A phenylalanine on a loop, with acidic side chains close by, is the landmark of this site on a bacterial acyl carrier protein. Beside it runs a helix that mixes glutamates with aliphatic residues. The binder is a nanobody, numbered sequentially along its chain. All structures and binding outcomes here are computed, and none has been tested by experiment.

Target sequence: MSHQSESEEHALTDKETIVKELKKVLVEDLFVSIPEGEIKLEDSIASDLGVDSVGLIELVTILEEKYGIEISSDEAASENLRTLDRLSSLVLAKIAARGDEPVVSESRG

Starting nanobody: QVQLVESGGGLVQAEGSLRLSCLVSGDVFSLRLMGWYRQAPGKQREFVARIFGDVYTRYADSVRGRFTISKDNSKKTLYLQMGSLQPEDTAVYYCRLYYYGSYWGQGTQVTVSS

In silico complex, binder last:
């Protein structure tokens, strides 16, 4: 079904796009009960969105695989996972720290 | 480059069992996050089960206690053991891999007769 997703997502470099994708992950993969359009940047992922500690591990794993990044245990245990705003900033920073397209690694060529 | 192929579907009577398999092929280095979804006629695709972080699993409420997800990394194969099947479980079952995005299989039909 998602036949287009495997090669098309290589330009996820601005925060607005990452935020939209994170909201989708929260609703579609973590089953947050709040509708995607009602999730706010300042919502607490744990207390406002109801994601427990196992769900946070799941969320981190999804983001690492989606963006080809590595989120350390210290980063995952910090303020970075408190809100959607902070999490999206972390993801953006990790992507930027790998240079251009981190998942592509331009190794394809 | 990455392909997922489901198998093991078929026709089974209510209360019966089936085991679905999903073989991952291609240049894939990580199988940390995989799952099963299903789609009944006229309905949206819905989550069934996911395995992640080696030991963690998540199940839809409708299948909890009846289905078991597992994985064999050496065979690059995801499994779904389905027990106590009911007509409501009739659907096309899809395998999903999160690996630089998402990959989906073509689906395998499961039909549960009453």

In the starting model, that phenylalanine, the target's Phe31, lies against the binder's Phe47 and Arg58, while CDR1 and CDR2 rest on the helix. Each mutant carries one substitution and is compared with the parent, the best design up to that point.

## Mutant 1: Y98D

Modeling suggests that, upon Y98D, the binder loses much of its affinity. In the parent, Tyr98 of CDR3 hydrogen-bonds to the target's Asp29, whereas the mutant has no reliable bound pose. Aspartate removes the ring and brings negative charge toward an acidic partner, so repulsion is a likely cause.

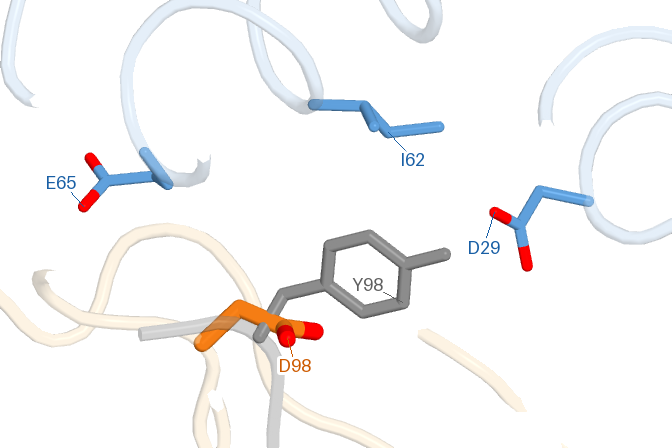
Y98D is shown with the old side chain in gray, the new one in orange, and the target's Asp29, Ile62 and Glu65 in blue. Throughout, dashed lines are the polar contacts of just the one model drawn; the description keeps to bonds found in a majority of the models.

## Mutant 2: R50N

For the R50N variant, predicted affinity declines sharply. Arg50 in CDR2 forms salt bridges with the target's Asp29 and Glu58 and hydrogen-bonds to the Asp29 backbone. Short, neutral asparagine probably cannot serve these partners, and no convincing complex emerges. The starting design remains the parent.

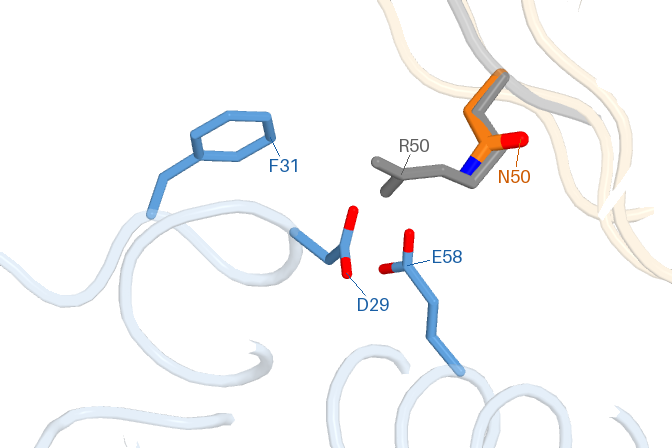
R50N is laid onto the parent's pose, with the target's Asp29, Phe31 and Glu58.

## Mutant 3: Y98W

Predicted binding under Y98W is improved. Tryptophan gives up the tyrosine's hydrogen bond to the target's Asp29 and packs against Ile62 and Glu65 on the helix. The binder's Phe52 trades the target's Val54 for Thr61, and Tyr100 adds backbone hydrogen bonding to Glu65. Ser30 loses its bond to Glu65, and Arg50 its salt bridge to Asp29.

The larger ring presumably buries enough nonpolar surface to outweigh these losses. This mutant becomes the parent.

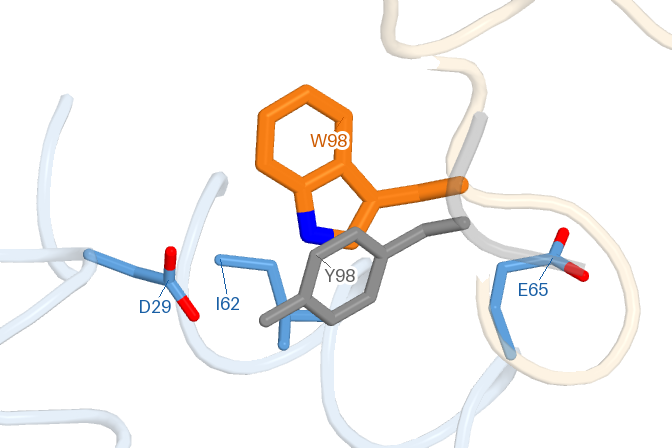
Y98W is shown with the target's Asp29, Ile62 and Glu65.

## Mutant 4: Y56M

Upon Y56M, the binder is predicted to lose affinity. Tyr56 in CDR2 rests on the target's Val54, while methionine lies against Ile57 in a shifted pose. The binder's Ser30 regains Glu65 and Tyr100 reaches Gly68, but Phe52 leaves Thr61, Trp98 leaves Ile62, and Tyr100 loses a backbone bond to Glu65. A rigid ring may hold this edge in register better than a flexible chain does.

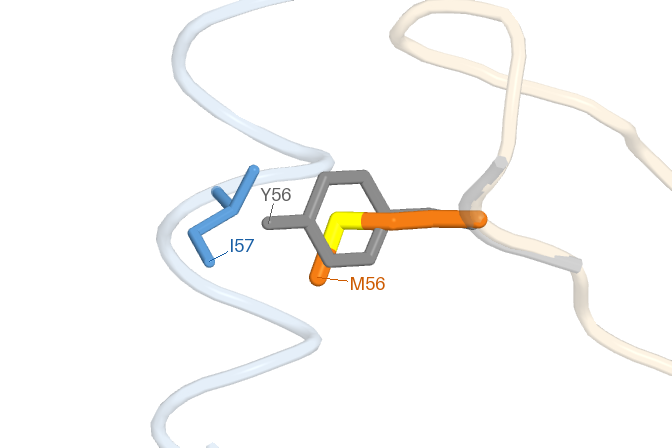
Y56M is shown beside the target's Ile57, with the parent laid onto the mutant's pose.

## Mutant 5: S102A

For S102A, computed affinity falls steeply, and the model cannot place the binder with confidence. Ser102 in CDR3 has no consistent contact with the target, so contacts do not explain this. Its hydroxyl might help shape the loop, but that is conjecture.

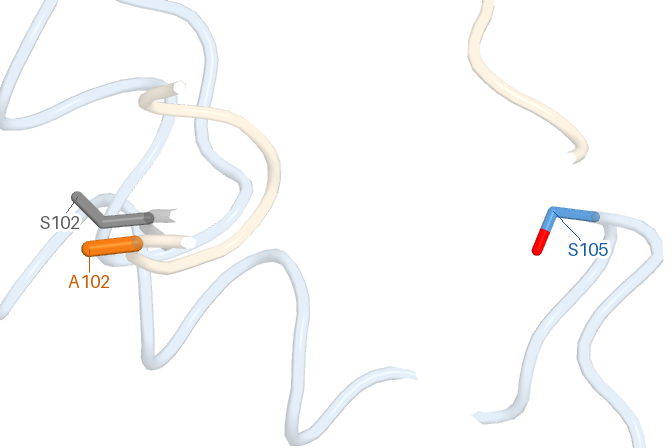
S102A is shown with the target's Ser105.

## Mutant 6: L33A

Modeled binding is impaired under L33A. Leu33 in CDR1 covers the target's Thr61 and Ile62, whereas alanine only grazes Thr61. As the pose shifts, the binder's Phe52 moves from Ile57 to Ile62, Tyr56 picks up Ile57, and Ser30 bonds to Glu65, while Tyr100 loses a backbone bond to that glutamate. The methyl group seems to leave a gap that this rearrangement does not make good.

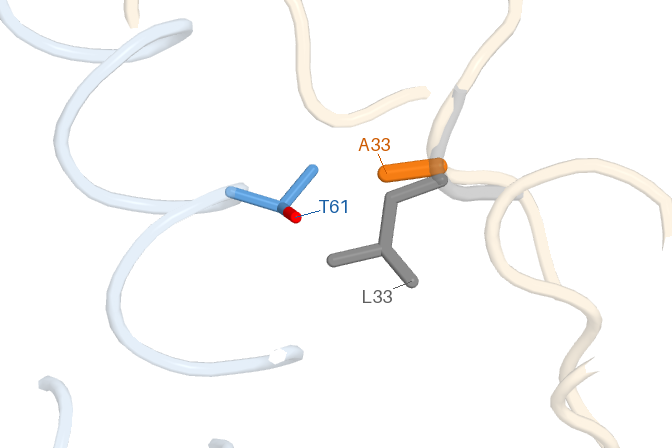
L33A is shown beside the target's Thr61, with the parent laid onto the mutant's pose.

## Mutant 7: R32T

The model suggests that R32T costs the binder a great deal of affinity. Arg32 in CDR1 lies along the target's Thr61 and forms salt bridges with Glu64 and Glu65. Threonine has neither the reach nor the charge for this, which probably explains why no dependable pose is found.

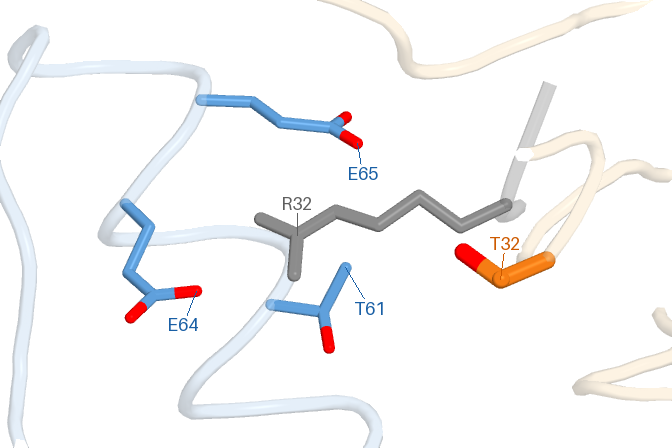
R32T is shown with the target's Thr61, Glu64 and Glu65.

## Mutant 8: R58K

For the R58K variant, expected affinity drops heavily. In the parent, the CDR2 residue Arg58 packs against the target's Phe31 and pairs with its Asp52 and Glu58. With lysine, the binding mode becomes uncertain even though the charge is kept. The likely difference is arginine's flat guanidinium group, which can lie against a ring while donating hydrogen bonds in several directions.

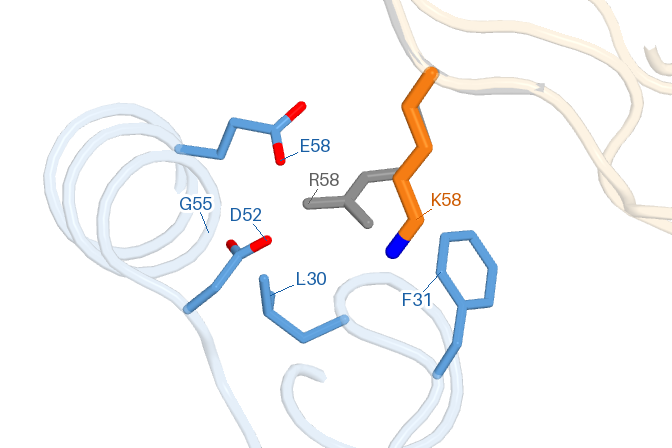
R58K is laid onto the parent's pose, with the target's Leu30, Phe31, Asp52, Gly55 and Glu58.

## Mutant 9: Y103H

Predicted binding is essentially preserved under Y103H. Neither tyrosine nor histidine at this CDR3 position makes lasting contact with the target, which fits the neutral result. The Y98W design stays the parent.

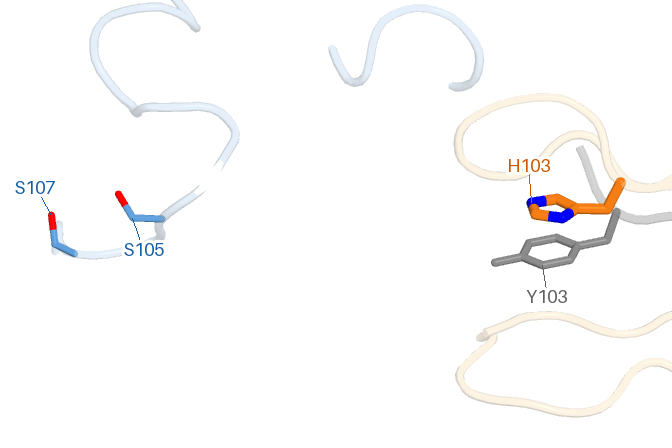
Y103H is shown with the target's Ser105 and Ser107.

## Mutant 10: F52L

Modeling suggests that, upon F52L, the binder gains affinity. Leucine at this CDR2 position packs against the target's Ile57, Glu58 and Thr61, just as phenylalanine does, so the contacts alone do not account for the gain. A smaller, branched side chain may settle more easily against the helix. The new parent carries Y98W and F52L.

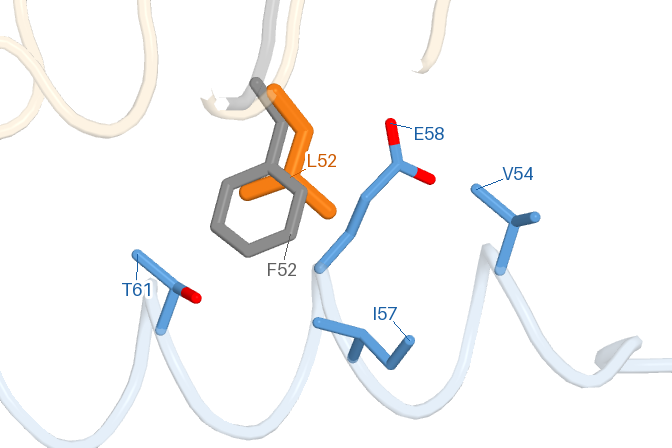
F52L is shown with the target's Val54, Ile57, Glu58 and Thr61.

## Mutant 11: R50K

For R50K, computed affinity declines. Lysine keeps the arginine's hydrogen bond to the target's Asp29 backbone and its salt bridge to Glu58, and it also packs against Glu58. Elsewhere, however, the binder's Leu33 loses Thr61 and its Arg58 loses Phe31. Compared with the asparagine result, this suggests that a long, positive side chain sustains the pose, while arginine's particular shape helps seat its neighbors.

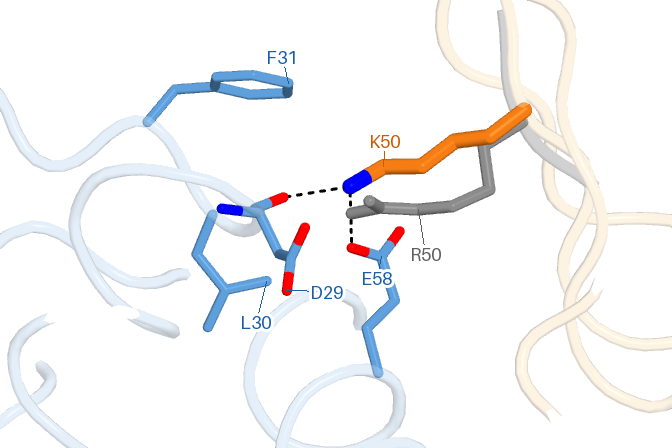
R50K is shown with the target's Asp29, Leu30, Phe31 and Glu58.

## Mutant 12: Y99G

Binding under Y99G is predicted to weaken. Tyr99 in CDR3 only brushes the target's Glu65, and glycine makes similarly faint contact with Glu65 and Lys66. The binder's Tyr100 and Gly101 each lose a backbone hydrogen bond to Glu65. Glycine may loosen the loop while offering nothing to replace those bonds.

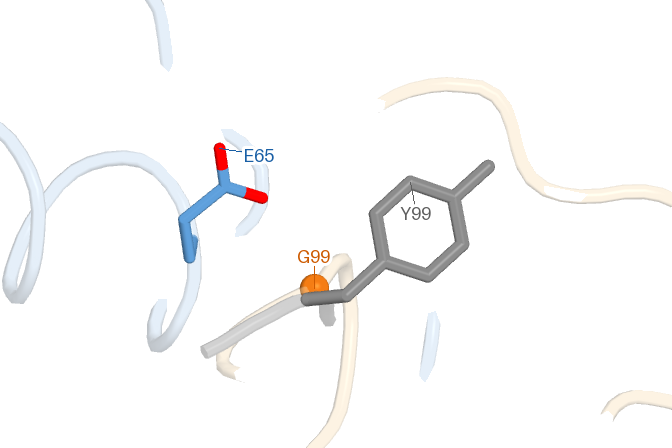
Y99G is shown with the target's Glu65.

## Mutant 13: Y103H

Upon Y103H, this time in the parent containing Leu52, the binder again retains about the same modeled affinity. Both old and new side chains still lack a stable target contact. The position appears to tolerate either ring, and the substitution is not carried forward.

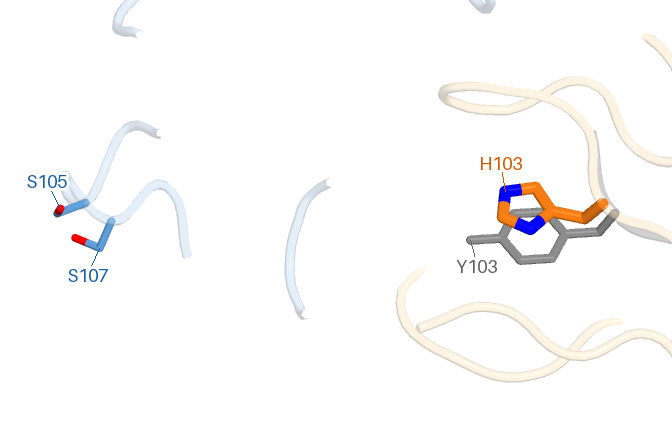
Y103H in the Leu52 background is shown with the target's Ser105 and Ser107.

## Mutant 14: L33Y

For the L33Y variant, predicted affinity declines drastically, and no trustworthy pose remains. Tyrosine is probably too bulky for the space that leucine fills over the target's Thr61 and Ile62. Together with the alanine result, this points to a position that favors a medium-sized hydrophobic residue.

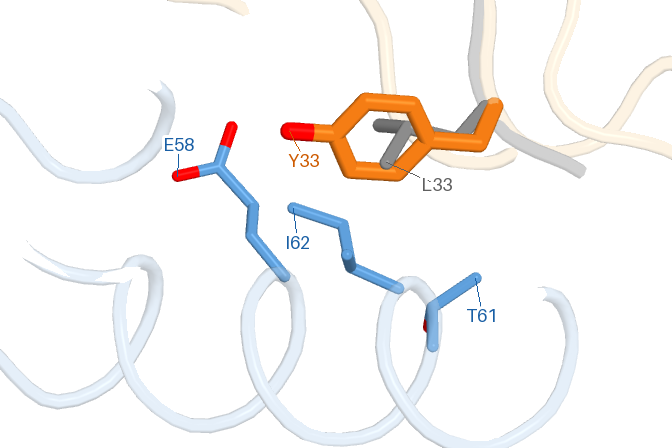
L33Y is laid onto the parent's pose, with the target's Glu58, Thr61 and Ile62.

## Mutant 15: R50E

Computed binding is severely impaired under R50E, with no well-defined complex. Glutamate can replace neither the arginine's salt bridge to the target's Glu58 nor its hydrogen bond to the Asp29 backbone, and it likely repels both residues. At binder position 50, only the positively charged side chains tried support a credible pose.

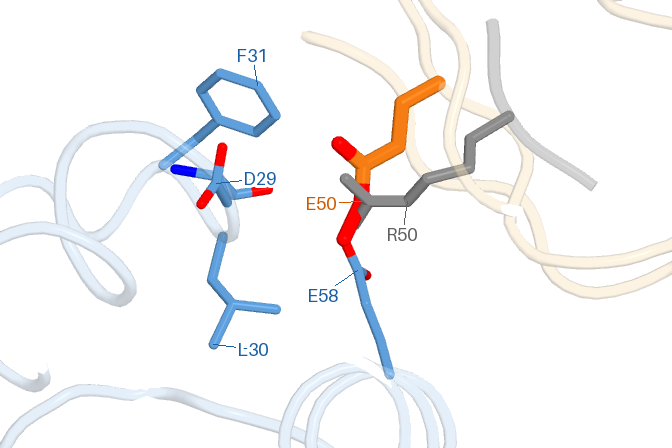
R50E is shown with the target's Asp29, Leu30, Phe31 and Glu58.

## Mutant 16: Y99R

The model suggests that Y99R raises the binder's affinity. Arginine turns the tyrosine's glancing contact with the target's Glu65 into a salt bridge. The pose shifts, so that the binder's Ser30 hydrogen-bonds to Glu65, Tyr56 packs against Ile57, and Trp98 hydrogen-bonds to Asp29.

Tyr100 and Gly101 lose the same backbone bonds as in Y99G, so that loss alone does not decide the outcome. Here the new charge pair and accompanying contacts apparently more than compensate. This mutant becomes the parent.

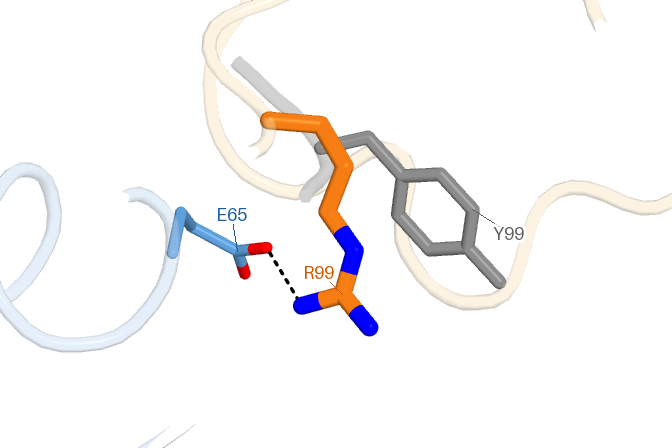
Y99R is shown with the target's Glu65.

## Mutant 17: R32G

For R32G, expected affinity falls markedly. Glycine keeps none of the arginine's hold on the target's Thr61, Glu64 and Glu65, and the binder's Ser30 also loses its bond to Glu65. As with threonine, the likely cause is the removal of a long cationic side chain from an acidic stretch of helix. The parent is kept.

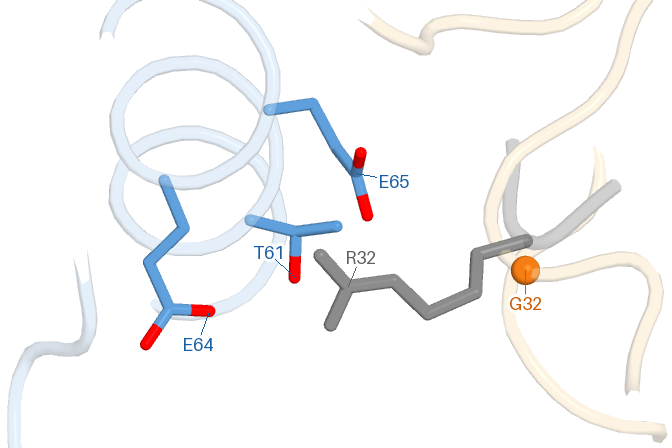
R32G is shown with the target's Thr61, Glu64 and Glu65.

## The resulting design

The best design combines Y98W, F52L and Y99R. Its interface is modeled with confidence, and it is predicted to bind far better than the starting nanobody.

Final sequence: QVQLVESGGGLVQAEGSLRLSCLVSGDVFSLRLMGWYRQAPGKQREFVARILGDVYTRYADSVRGRFTISKDNSKKTLYLQMGSLQPEDTAVYYCRLWRYGSYWGQGTQVTVSS

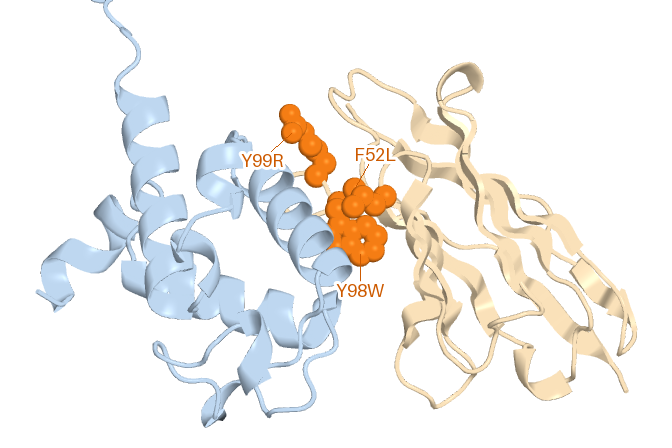
The whole final complex is shown with the target in pale blue, the binder in pale orange, and the side chains that differ from the start as orange spheres.

## What this target wants

The predictions favor arginines facing the target's acidic residues. In the final model, the binder's Arg32 pairs with Glu64 and Glu65, Arg50 and Arg58 with Glu58, and Arg99 with Glu65. Arg96, which no mutant tests, pairs with Asp29. Lysine falls short at both positions 50 and 58, suggesting that shape matters along with charge.

Between these charges, the predictions favor hydrophobic side chains of the right size. The binder's Leu33 covers Thr61 and Ile62, Leu52 lies along Ile57, Glu58 and Thr61, Tyr56 rests on Val54 and Ile57, and Trp98 spans Asp29 and Ile62. The target's Phe31 stays covered by the binder's Phe47 and Arg58.

The models argue against acidic residues at binder positions 50 and 98, short neutral ones at 32 and 50, a much smaller or bulkier residue at 33, methionine at 56, and glycine at 99. They also favor keeping Ser102, despite its lack of a steady contact with the target.